Student: How does a binder cover a mostly helical surface where nonpolar side chains sit among acids and bases, without burying a charge that has no partner? That is the problem posed by this GIY-YIG nuclease family protein from Rhodohalobacter.

The target sequence, possibly a single domain, is: MGMKRNRHIYHVYILTNRHHTVLYIGMTGKGLFRIKEHIDKVNPGFIKKYNVNKLIYMERFTEVTDAIAREKQLKKWSRKKKEWLIGKDNPEWENLFLKYTKSN

The starting nanobody is: EVQLVESGGGVVQPGGSLRLSCAASGSTVKDNIMAWYRQAPGKQRELVALIISESYIISADSVKGRFTISRVNAKDTVYLQMNSLRPEDTALYYCYMIKDEDDELKKYWGQGTLVTVSS

Co-folded model of the target and the binder:
Amino acid sequence: MGMKRNRHIYHVYILTNRHHTVLYIGMTGKGLFRIKEHIDKVNPGFIKKYNVNKLIYMERFTEVTDAIAREKQLKKWSRKKKEWLIGKDNPEWENLFLKYTKSN
Amino acid sequence: EVQLVESGGGVVQPGGSLRLSCAASGSTVKDNIMAWYRQAPGKQRELVALIISESYIISADSVKGRFTISRVNAKDTVYLQMNSLRPEDTALYYCYMIKDEDDELKKYWGQGTLVTVSS
């Protein structure tokens, strides 16, 4: 069950840099096509310093409590466990932002 | 085993106040996401407020400015201060916890405490 705003969608996401040496976990209630804008506002210094702007994992939720719980859980996971999760749906570590920002 | 016990519900006039309490046993409140949900007759259960930490609280727009979620970690108790109550706040109020148990996110609900705001 969601908040008063009808059928809100939340995403928990994982970012990496070009060389895949950094993993950053975040959560947003904004649309898929605006995830870069959200990321730039939340952690501009860290993302800019390490070029952590490649989207490699997303998970969708309709309950904000579920999204926050998942984000907290993922932040506690080891790198190896995060890599296992990413590899299930995105074994090539492709930039999902490019897939989701295309228009029809 | 985790148990959540709500108390403090009752009948109150419009404009009145109530304070709900949720006592947690079998787990701590500081390490978990705690929330209040409510369900009015004939309606779907809806989020009222949640607390992750003292600096990370989210409330539903319908109760913003009137209801305040808080907790006392030493007592493993979560509170909902309800001010300026309206008839539309009449509902069964549930305490809710999400706990990470061995990488499984487990959800726990209390039995609920009834709040009736009589017109």

Tutor: All structures and changes in binding here are computed predictions, unconfirmed by measurement. Nanobody residues are numbered sequentially, without an antibody scheme. Each trial mutates the baseline, the best design so far.

Student: The first trial pairs p.Ile58Lys in CDR2 with p.Glu104His in CDR3. The old residues only graze target Ile68 and Gln73, respectively. What happens?

Tutor: Computed binding goes down sharply, and no reliable complex emerges. Such faint contacts do not explain the loss, and neither mutation can be singled out.

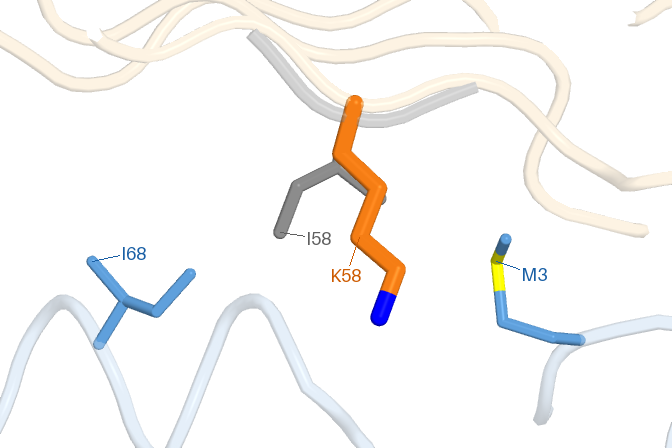
Close-up of p.Ile58Lys overlaid on the earlier pose near target Met3 and Ile68, with the old side chain gray, the new one orange and target residues blue. Only one of the repeated predictions is pictured each time, with dashes for its possible hydrogen bonds; only those that persist from model to model count as bonds in the text.

Student: What about p.Tyr56Ile in CDR2, where the tyrosine brushes target Met27 and Ile68?

Tutor: It ranks about the same, so the baseline stays. Isoleucine makes no lasting contact, suggesting that the tyrosine contributes little.

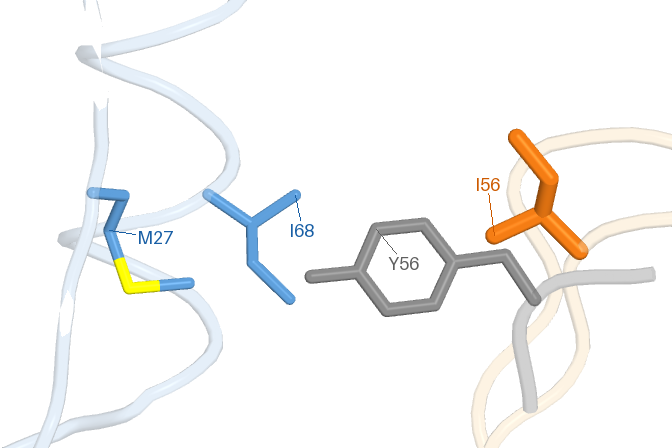
Close-up of p.Tyr56Ile with target Met27 and Ile68.

Student: In CDR3, Ile98 rests on target Thr65 and Ala69, and Leu105 on Ala69, Arg70 and Gln73. How do p.Ile98Leu and p.Leu105Phe fare?

Tutor: The pair ranks far worse and is dropped. Both replacements are hydrophobic, but with no dependable pose the cause is unclear.

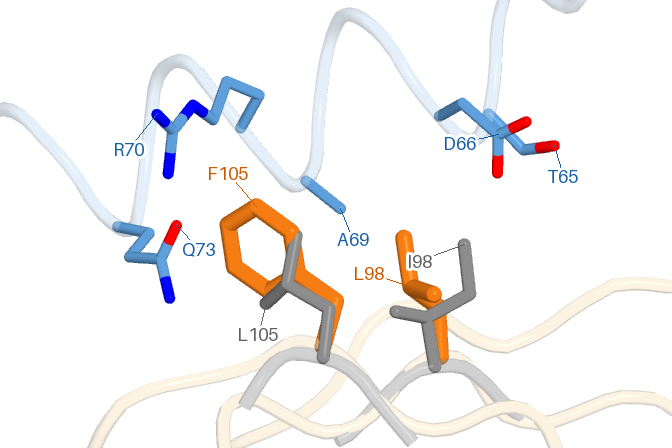
Close-up of p.Ile98Leu and p.Leu105Phe overlaid on the earlier pose, with target Thr65, Ala69, Arg70 and Gln73.

Student: And p.Ile52Val with p.Tyr56Phe? In CDR2, Ile52 lies against target Ile68, which Tyr56 only skims.

Tutor: Together they are expected to enhance affinity, and they become the baseline. Val52 eases away from Ile68 while Phe56 settles onto it. The smaller neighbor may make room for the ring, though their contributions cannot be separated.

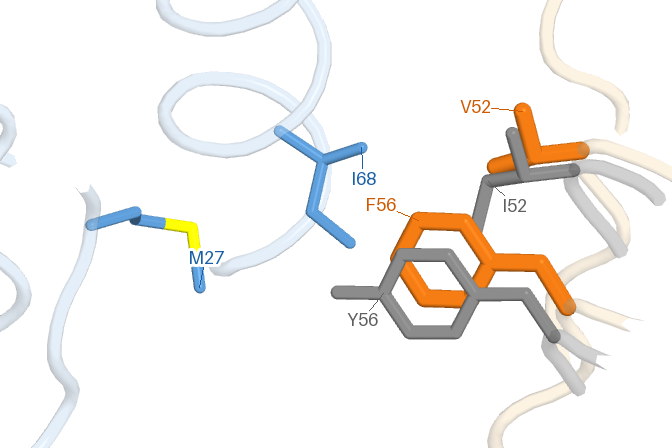
Close-up of p.Ile52Val and p.Tyr56Phe with target Met27 and Ile68.

Student: What of p.Ile98Leu with p.Leu105Gln, changing the two residues that flank target Ala69?

Tutor: Computed binding falls steeply, so neither is kept. The model finds no convincing placement, leaving no contacts to explain why.

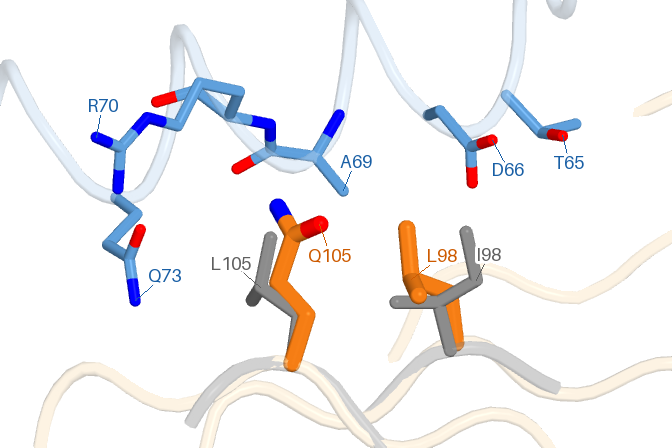
Close-up of p.Ile98Leu and p.Leu105Gln overlaid on the earlier pose, with target Thr65, Ala69, Arg70 and Gln73.

Student: Phe56 now sits on target Ile68. What does p.Phe56Arg do?

Tutor: It ranks better and is carried forward. Arginine forms a salt bridge with target Glu71. Its long, positively charged side chain probably helps by pairing with an acid that phenylalanine cannot engage.

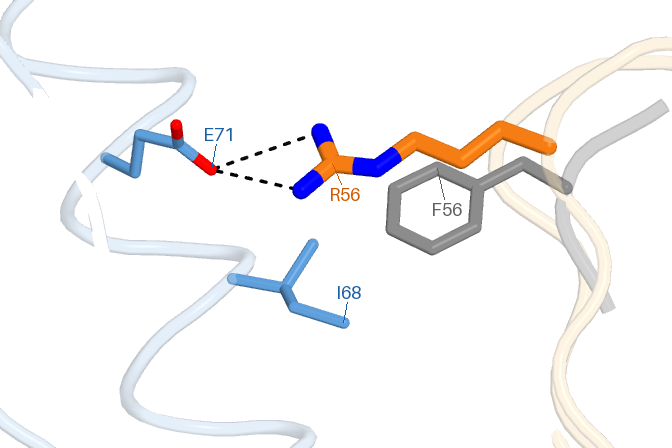
Close-up of p.Phe56Arg with target Ile68 and Glu71.

Student: Next come p.Asp31Gly and p.Ile98Val. Asp31 in CDR1 makes a backbone hydrogen bond to target Lys72, and Ile98 covers Thr65 and Ala69.

Tutor: Predicted affinity is essentially unchanged, and the baseline stands. Glycine keeps the bond, which needs no side chain. The shorter valine holds Ala69 but loses Thr65, apparently at little cost.

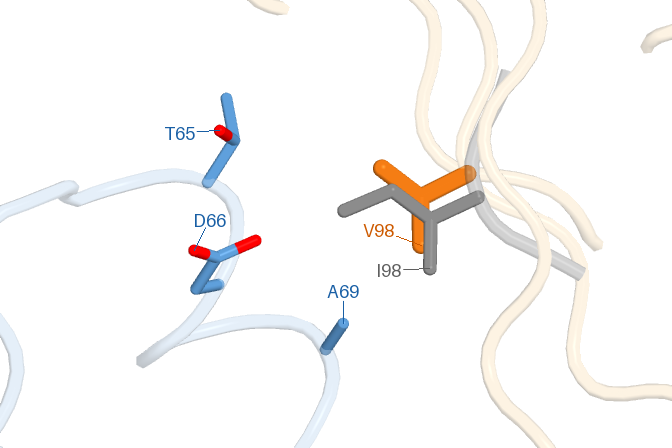
Close-up of p.Ile98Val with target Thr65, Asp66 and Ala69.

Student: How about p.Leu50Phe with p.Asp103Phe? Leu50 in CDR2 contacts target Thr65 and Ile68. Asp103 in CDR3 hydrogen-bonds to Trp77 and, through the backbone, to Gln73, and forms a salt bridge with Lys81.

Tutor: That is expected to reduce affinity, so it is set aside. Phe50 adds target Val64, and Phe103 leans on Trp77 and Lys81, but Asp103's polar bonds vanish, as does the bridge from binder Arg56 to target Glu71. The added packing seemingly cannot repay those losses.

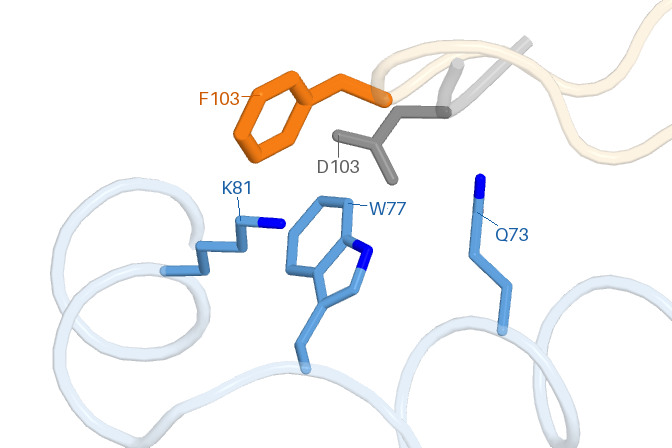
Close-up of p.Asp103Phe with target Gln73, Trp77 and Lys81.

Student: Consider p.Arg56Tyr with p.Leu105Gln. Arg56 pairs with target Glu71, and Leu105 spans Ala69, Arg70 and Gln73.

Tutor: This ranks much worse and is discarded. Tyr56 trades the salt bridge for packing against Ile68, while Gln105 touches Ala69 and hydrogen-bonds to its backbone. The lost charge pair is a plausible cause, but this trial cannot divide the blame.

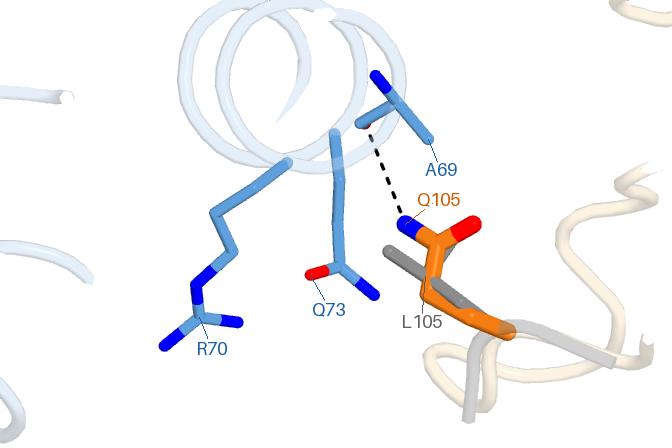
Close-up of p.Leu105Gln with target Ala69, Arg70 and Gln73.

Student: What about p.Leu50Ser and p.Tyr96Leu? Leu50 meets target Thr65 and Ile68, and Tyr96 in CDR3 also rests on Thr65.

Tutor: Computed binding drops heavily, with no trustworthy pose, and the baseline holds. Shrinking both side chains may leave Thr65 poorly covered.

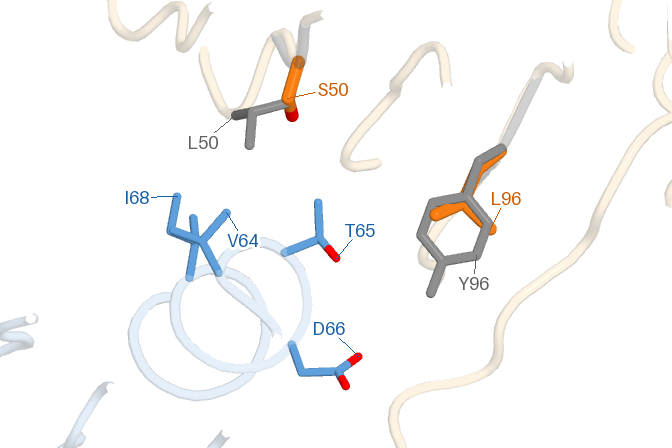
Close-up of p.Leu50Ser and p.Tyr96Leu overlaid on the earlier pose, with target Val64, Thr65, Asp66 and Ile68.

Student: And p.Leu105Gln alone, replacing the leucine over target Ala69, Arg70 and Gln73?

Tutor: It ranks level with the baseline and is not adopted. The hydrogen bond to Ala69's backbone may offset lost packing, including that of binder Asp100 on target Gln73. This points to p.Arg56Tyr, alone or in combination, as the problem in the ninth trial.

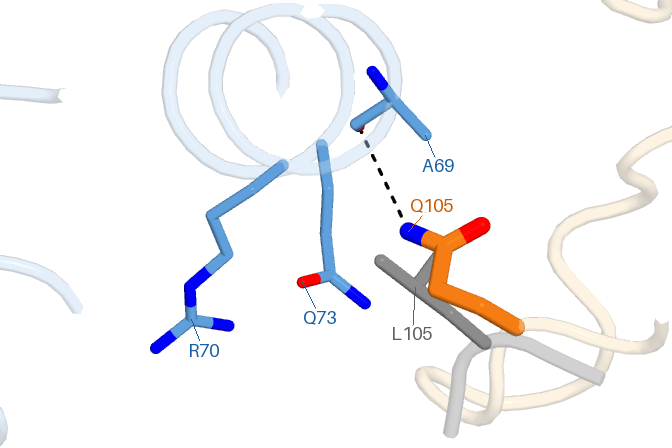
Close-up of p.Leu105Gln with target Ala69, Arg70 and Gln73.

Student: Now p.Asn32Phe with p.Tyr96Arg. Asn32 in CDR1 scarcely reaches target Lys72, and Tyr96 lies on Thr65.

Tutor: They are expected to reduce affinity greatly and are left behind. Phe32 finds no stable partner, while Arg96 forms a salt bridge with target Asp66. Binder Lys107 already pairs with that acid in the starting design, so another positive charge may be poor compensation for the ring.

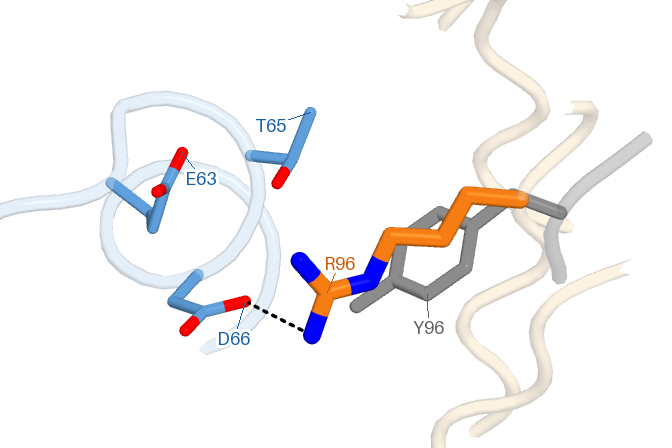
Close-up of p.Tyr96Arg with target Glu63, Thr65 and Asp66.

Student: What follows from p.Asp31Tyr and p.Asn32Gly, at the backbone bond and the faint contact with target Lys72?

Tutor: Computed binding hardly moves, and so the baseline remains. Both contacts persist, although binder Ile98 slips off target Thr65 and binder Asp103 stops packing against Trp77. Position 31 again seems to work through its backbone.

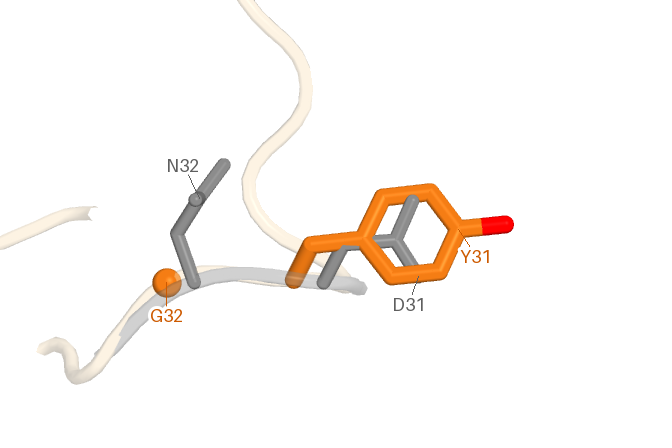
Close-up of p.Asp31Tyr and p.Asn32Gly, with no target residue near enough to be drawn.

Student: How do p.Ile98Leu and p.Leu105Phe behave on the present baseline? The old residues cover target Thr65, Ala69, Arg70 and Gln73.

Tutor: This time they rank about even, and they are not retained. Each keeps its predecessor's partners. The same pair ranks far worse on the starting design, so the changes at binder positions 52 and 56 may make the pose more forgiving.

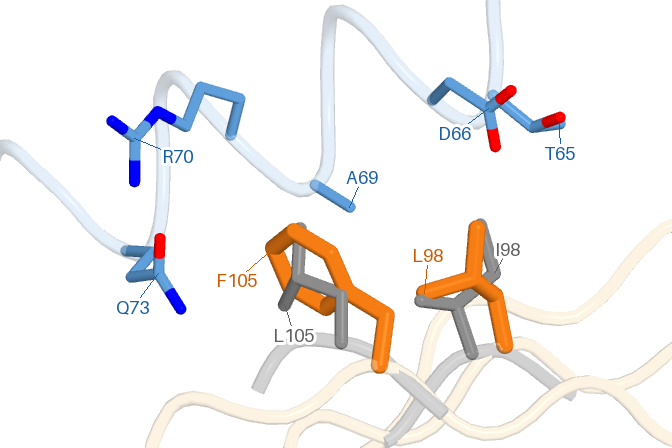
Close-up of p.Ile98Leu and p.Leu105Phe with target Thr65, Ala69, Arg70 and Gln73.

Student: Take p.Ile33Asp with p.Arg56Asn. Ile33 in CDR1 sits against target Ile68 and Ala69, and Arg56 bridges to Glu71.

Tutor: Computed binding goes far down, so both are rejected. Asp33 pairs with target Lys72, but Asn56 holds nothing consistently and the nanobody shifts. Binder Asp31 loses its bond to Lys72, and binder Leu50 leaves Ile68. Putting a charge on a nonpolar patch and removing the Glu71 bridge could both contribute.

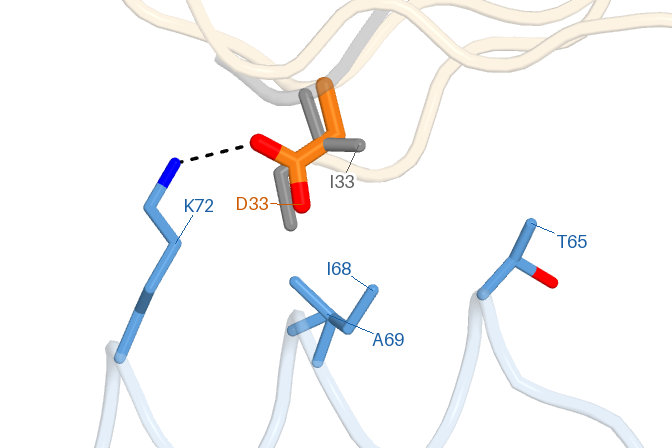
Close-up of p.Ile33Asp with target Thr65, Ile68, Ala69 and Lys72.

Student: And p.Ile33Val with p.Ile98Leu? Both isoleucines touch target Ala69, with Ile33 also on Ile68 and Ile98 on Thr65.

Tutor: No real change in affinity is predicted, and the baseline stays. Both new residues contact Thr65 and Ala69, so similar hydrocarbon side chains seem to cover this patch about equally well.

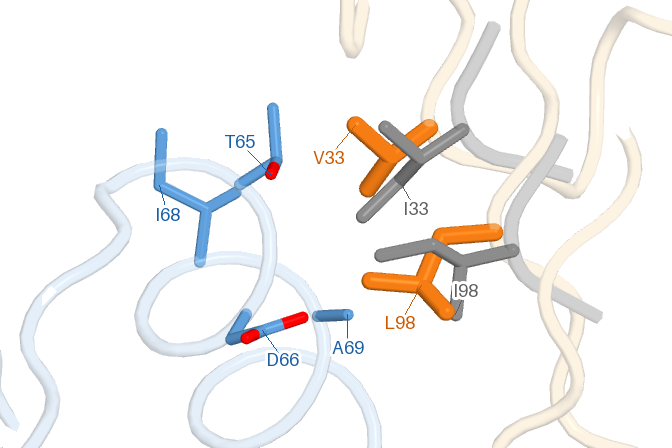
Close-up of p.Ile33Val and p.Ile98Leu with target Thr65, Ile68 and Ala69.

Student: What about p.Ile33Leu with p.Glu104Ser? Ile33 contacts target Ile68 and Ala69, while Glu104 just brushes Gln73.

Tutor: Computed binding goes up, making this the baseline. Leu33 lies across Thr65 and Ile68, and binder framework residue Leu47 joins in on Thr65. Ser104 still only grazes Gln73. Better nonpolar fit is a reasonable explanation, though removing the negative charge may also count.

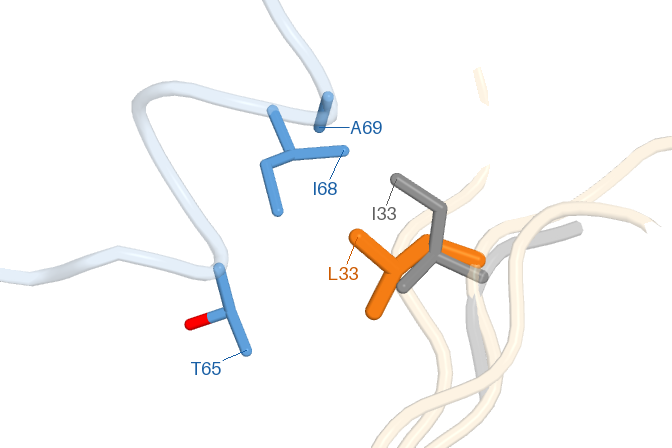
Close-up of p.Ile33Leu with target Thr65, Ile68 and Ala69.

Student: Then p.Tyr96Ala with p.Ile98Gln, where both old residues press on target Thr65 and Ile98 also meets Ala69?

Tutor: The variant ranks far worse and is not kept. Ala96 loses steady contact, Gln98 retains only Ala69, and binder Tyr37 stops packing on Thr65. Binder Asp100 gains a salt bridge to target Lys72, but the backbone bonds of binder Asp31 and Asp103 disappear. Uncovering Thr65 probably unsettles the wider interface.

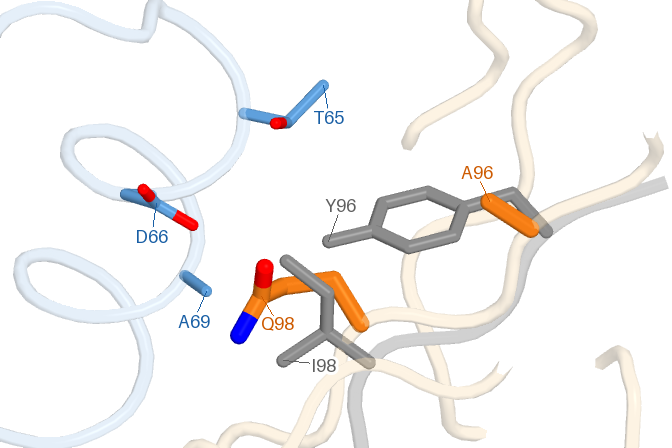
Close-up of p.Tyr96Ala and p.Ile98Gln with target Thr65, Asp66 and Ala69.

Student: What does p.Tyr96Met do by itself to that contact with target Thr65?

Tutor: It is expected to reduce affinity severely, so the baseline is unchanged. The pose moves, and Met96 lands on target Thr101 instead. This isolates position 96 and suggests that a flexible hydrophobic chain cannot stand in for the tyrosine.

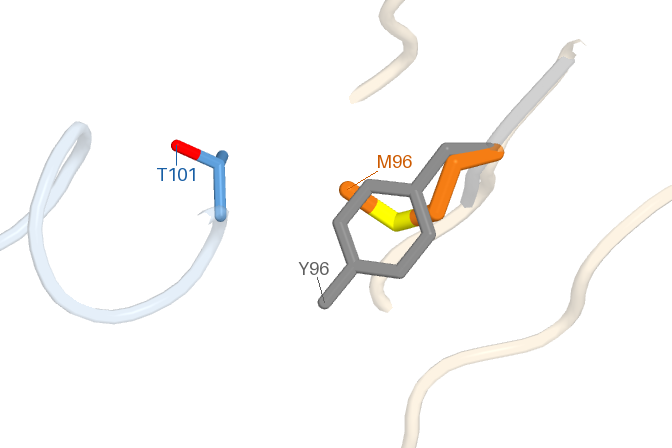
Close-up of p.Tyr96Met with target Thr101, with the old binder overlaid on the new pose.

Student: Which design comes out best overall?

Tutor: The one carrying p.Ile33Leu, p.Ile52Val, p.Tyr56Arg and p.Glu104Ser. It ranks far better than the start, with moderate confidence in its predicted interface.

Its sequence is: EVQLVESGGGVVQPGGSLRLSCAASGSTVKDNLMAWYRQAPGKQRELVALIVSESRIISADSVKGRFTISRVNAKDTVYLQMNSLRPEDTALYYCYMIKDEDDSLKKYWGQGTLVTVSS

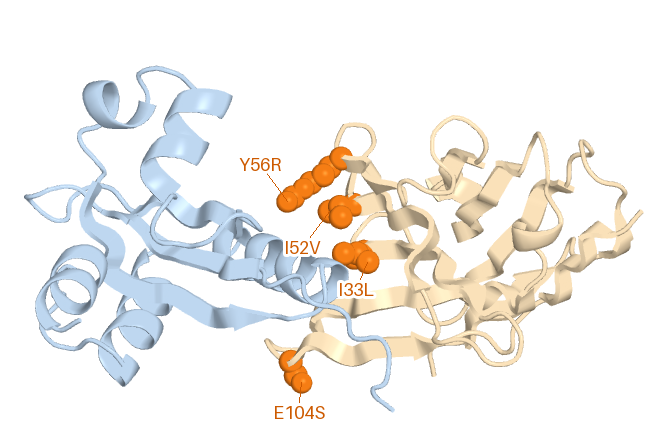
The whole final complex, with the target pale blue, the binder pale orange and side chains that differ from the start as orange spheres.

Student: So what does this target want from a binder?

Tutor: The predictions favor nonpolar cover over target Thr65, Ile68 and Ala69, supplied by binder Leu33, Leu47, Leu50, Tyr96 and Ile98, with Tyr37 hydrogen-bonding to Thr65. Around that patch they favor matched charges: binder Arg56 with target Glu71, Asp103 with Lys81, and Lys107 with Asp66. Only the first is tested by a single mutation.

On the current evidence, binder position 31 accepts varied side chains, and once Arg56 is present, 98 accepts leucine or valine and 105 accepts phenylalanine or glutamine. The predictions argue against replacing Tyr96, giving up Arg56, or trading central packing for polar groups, even when a new salt bridge results.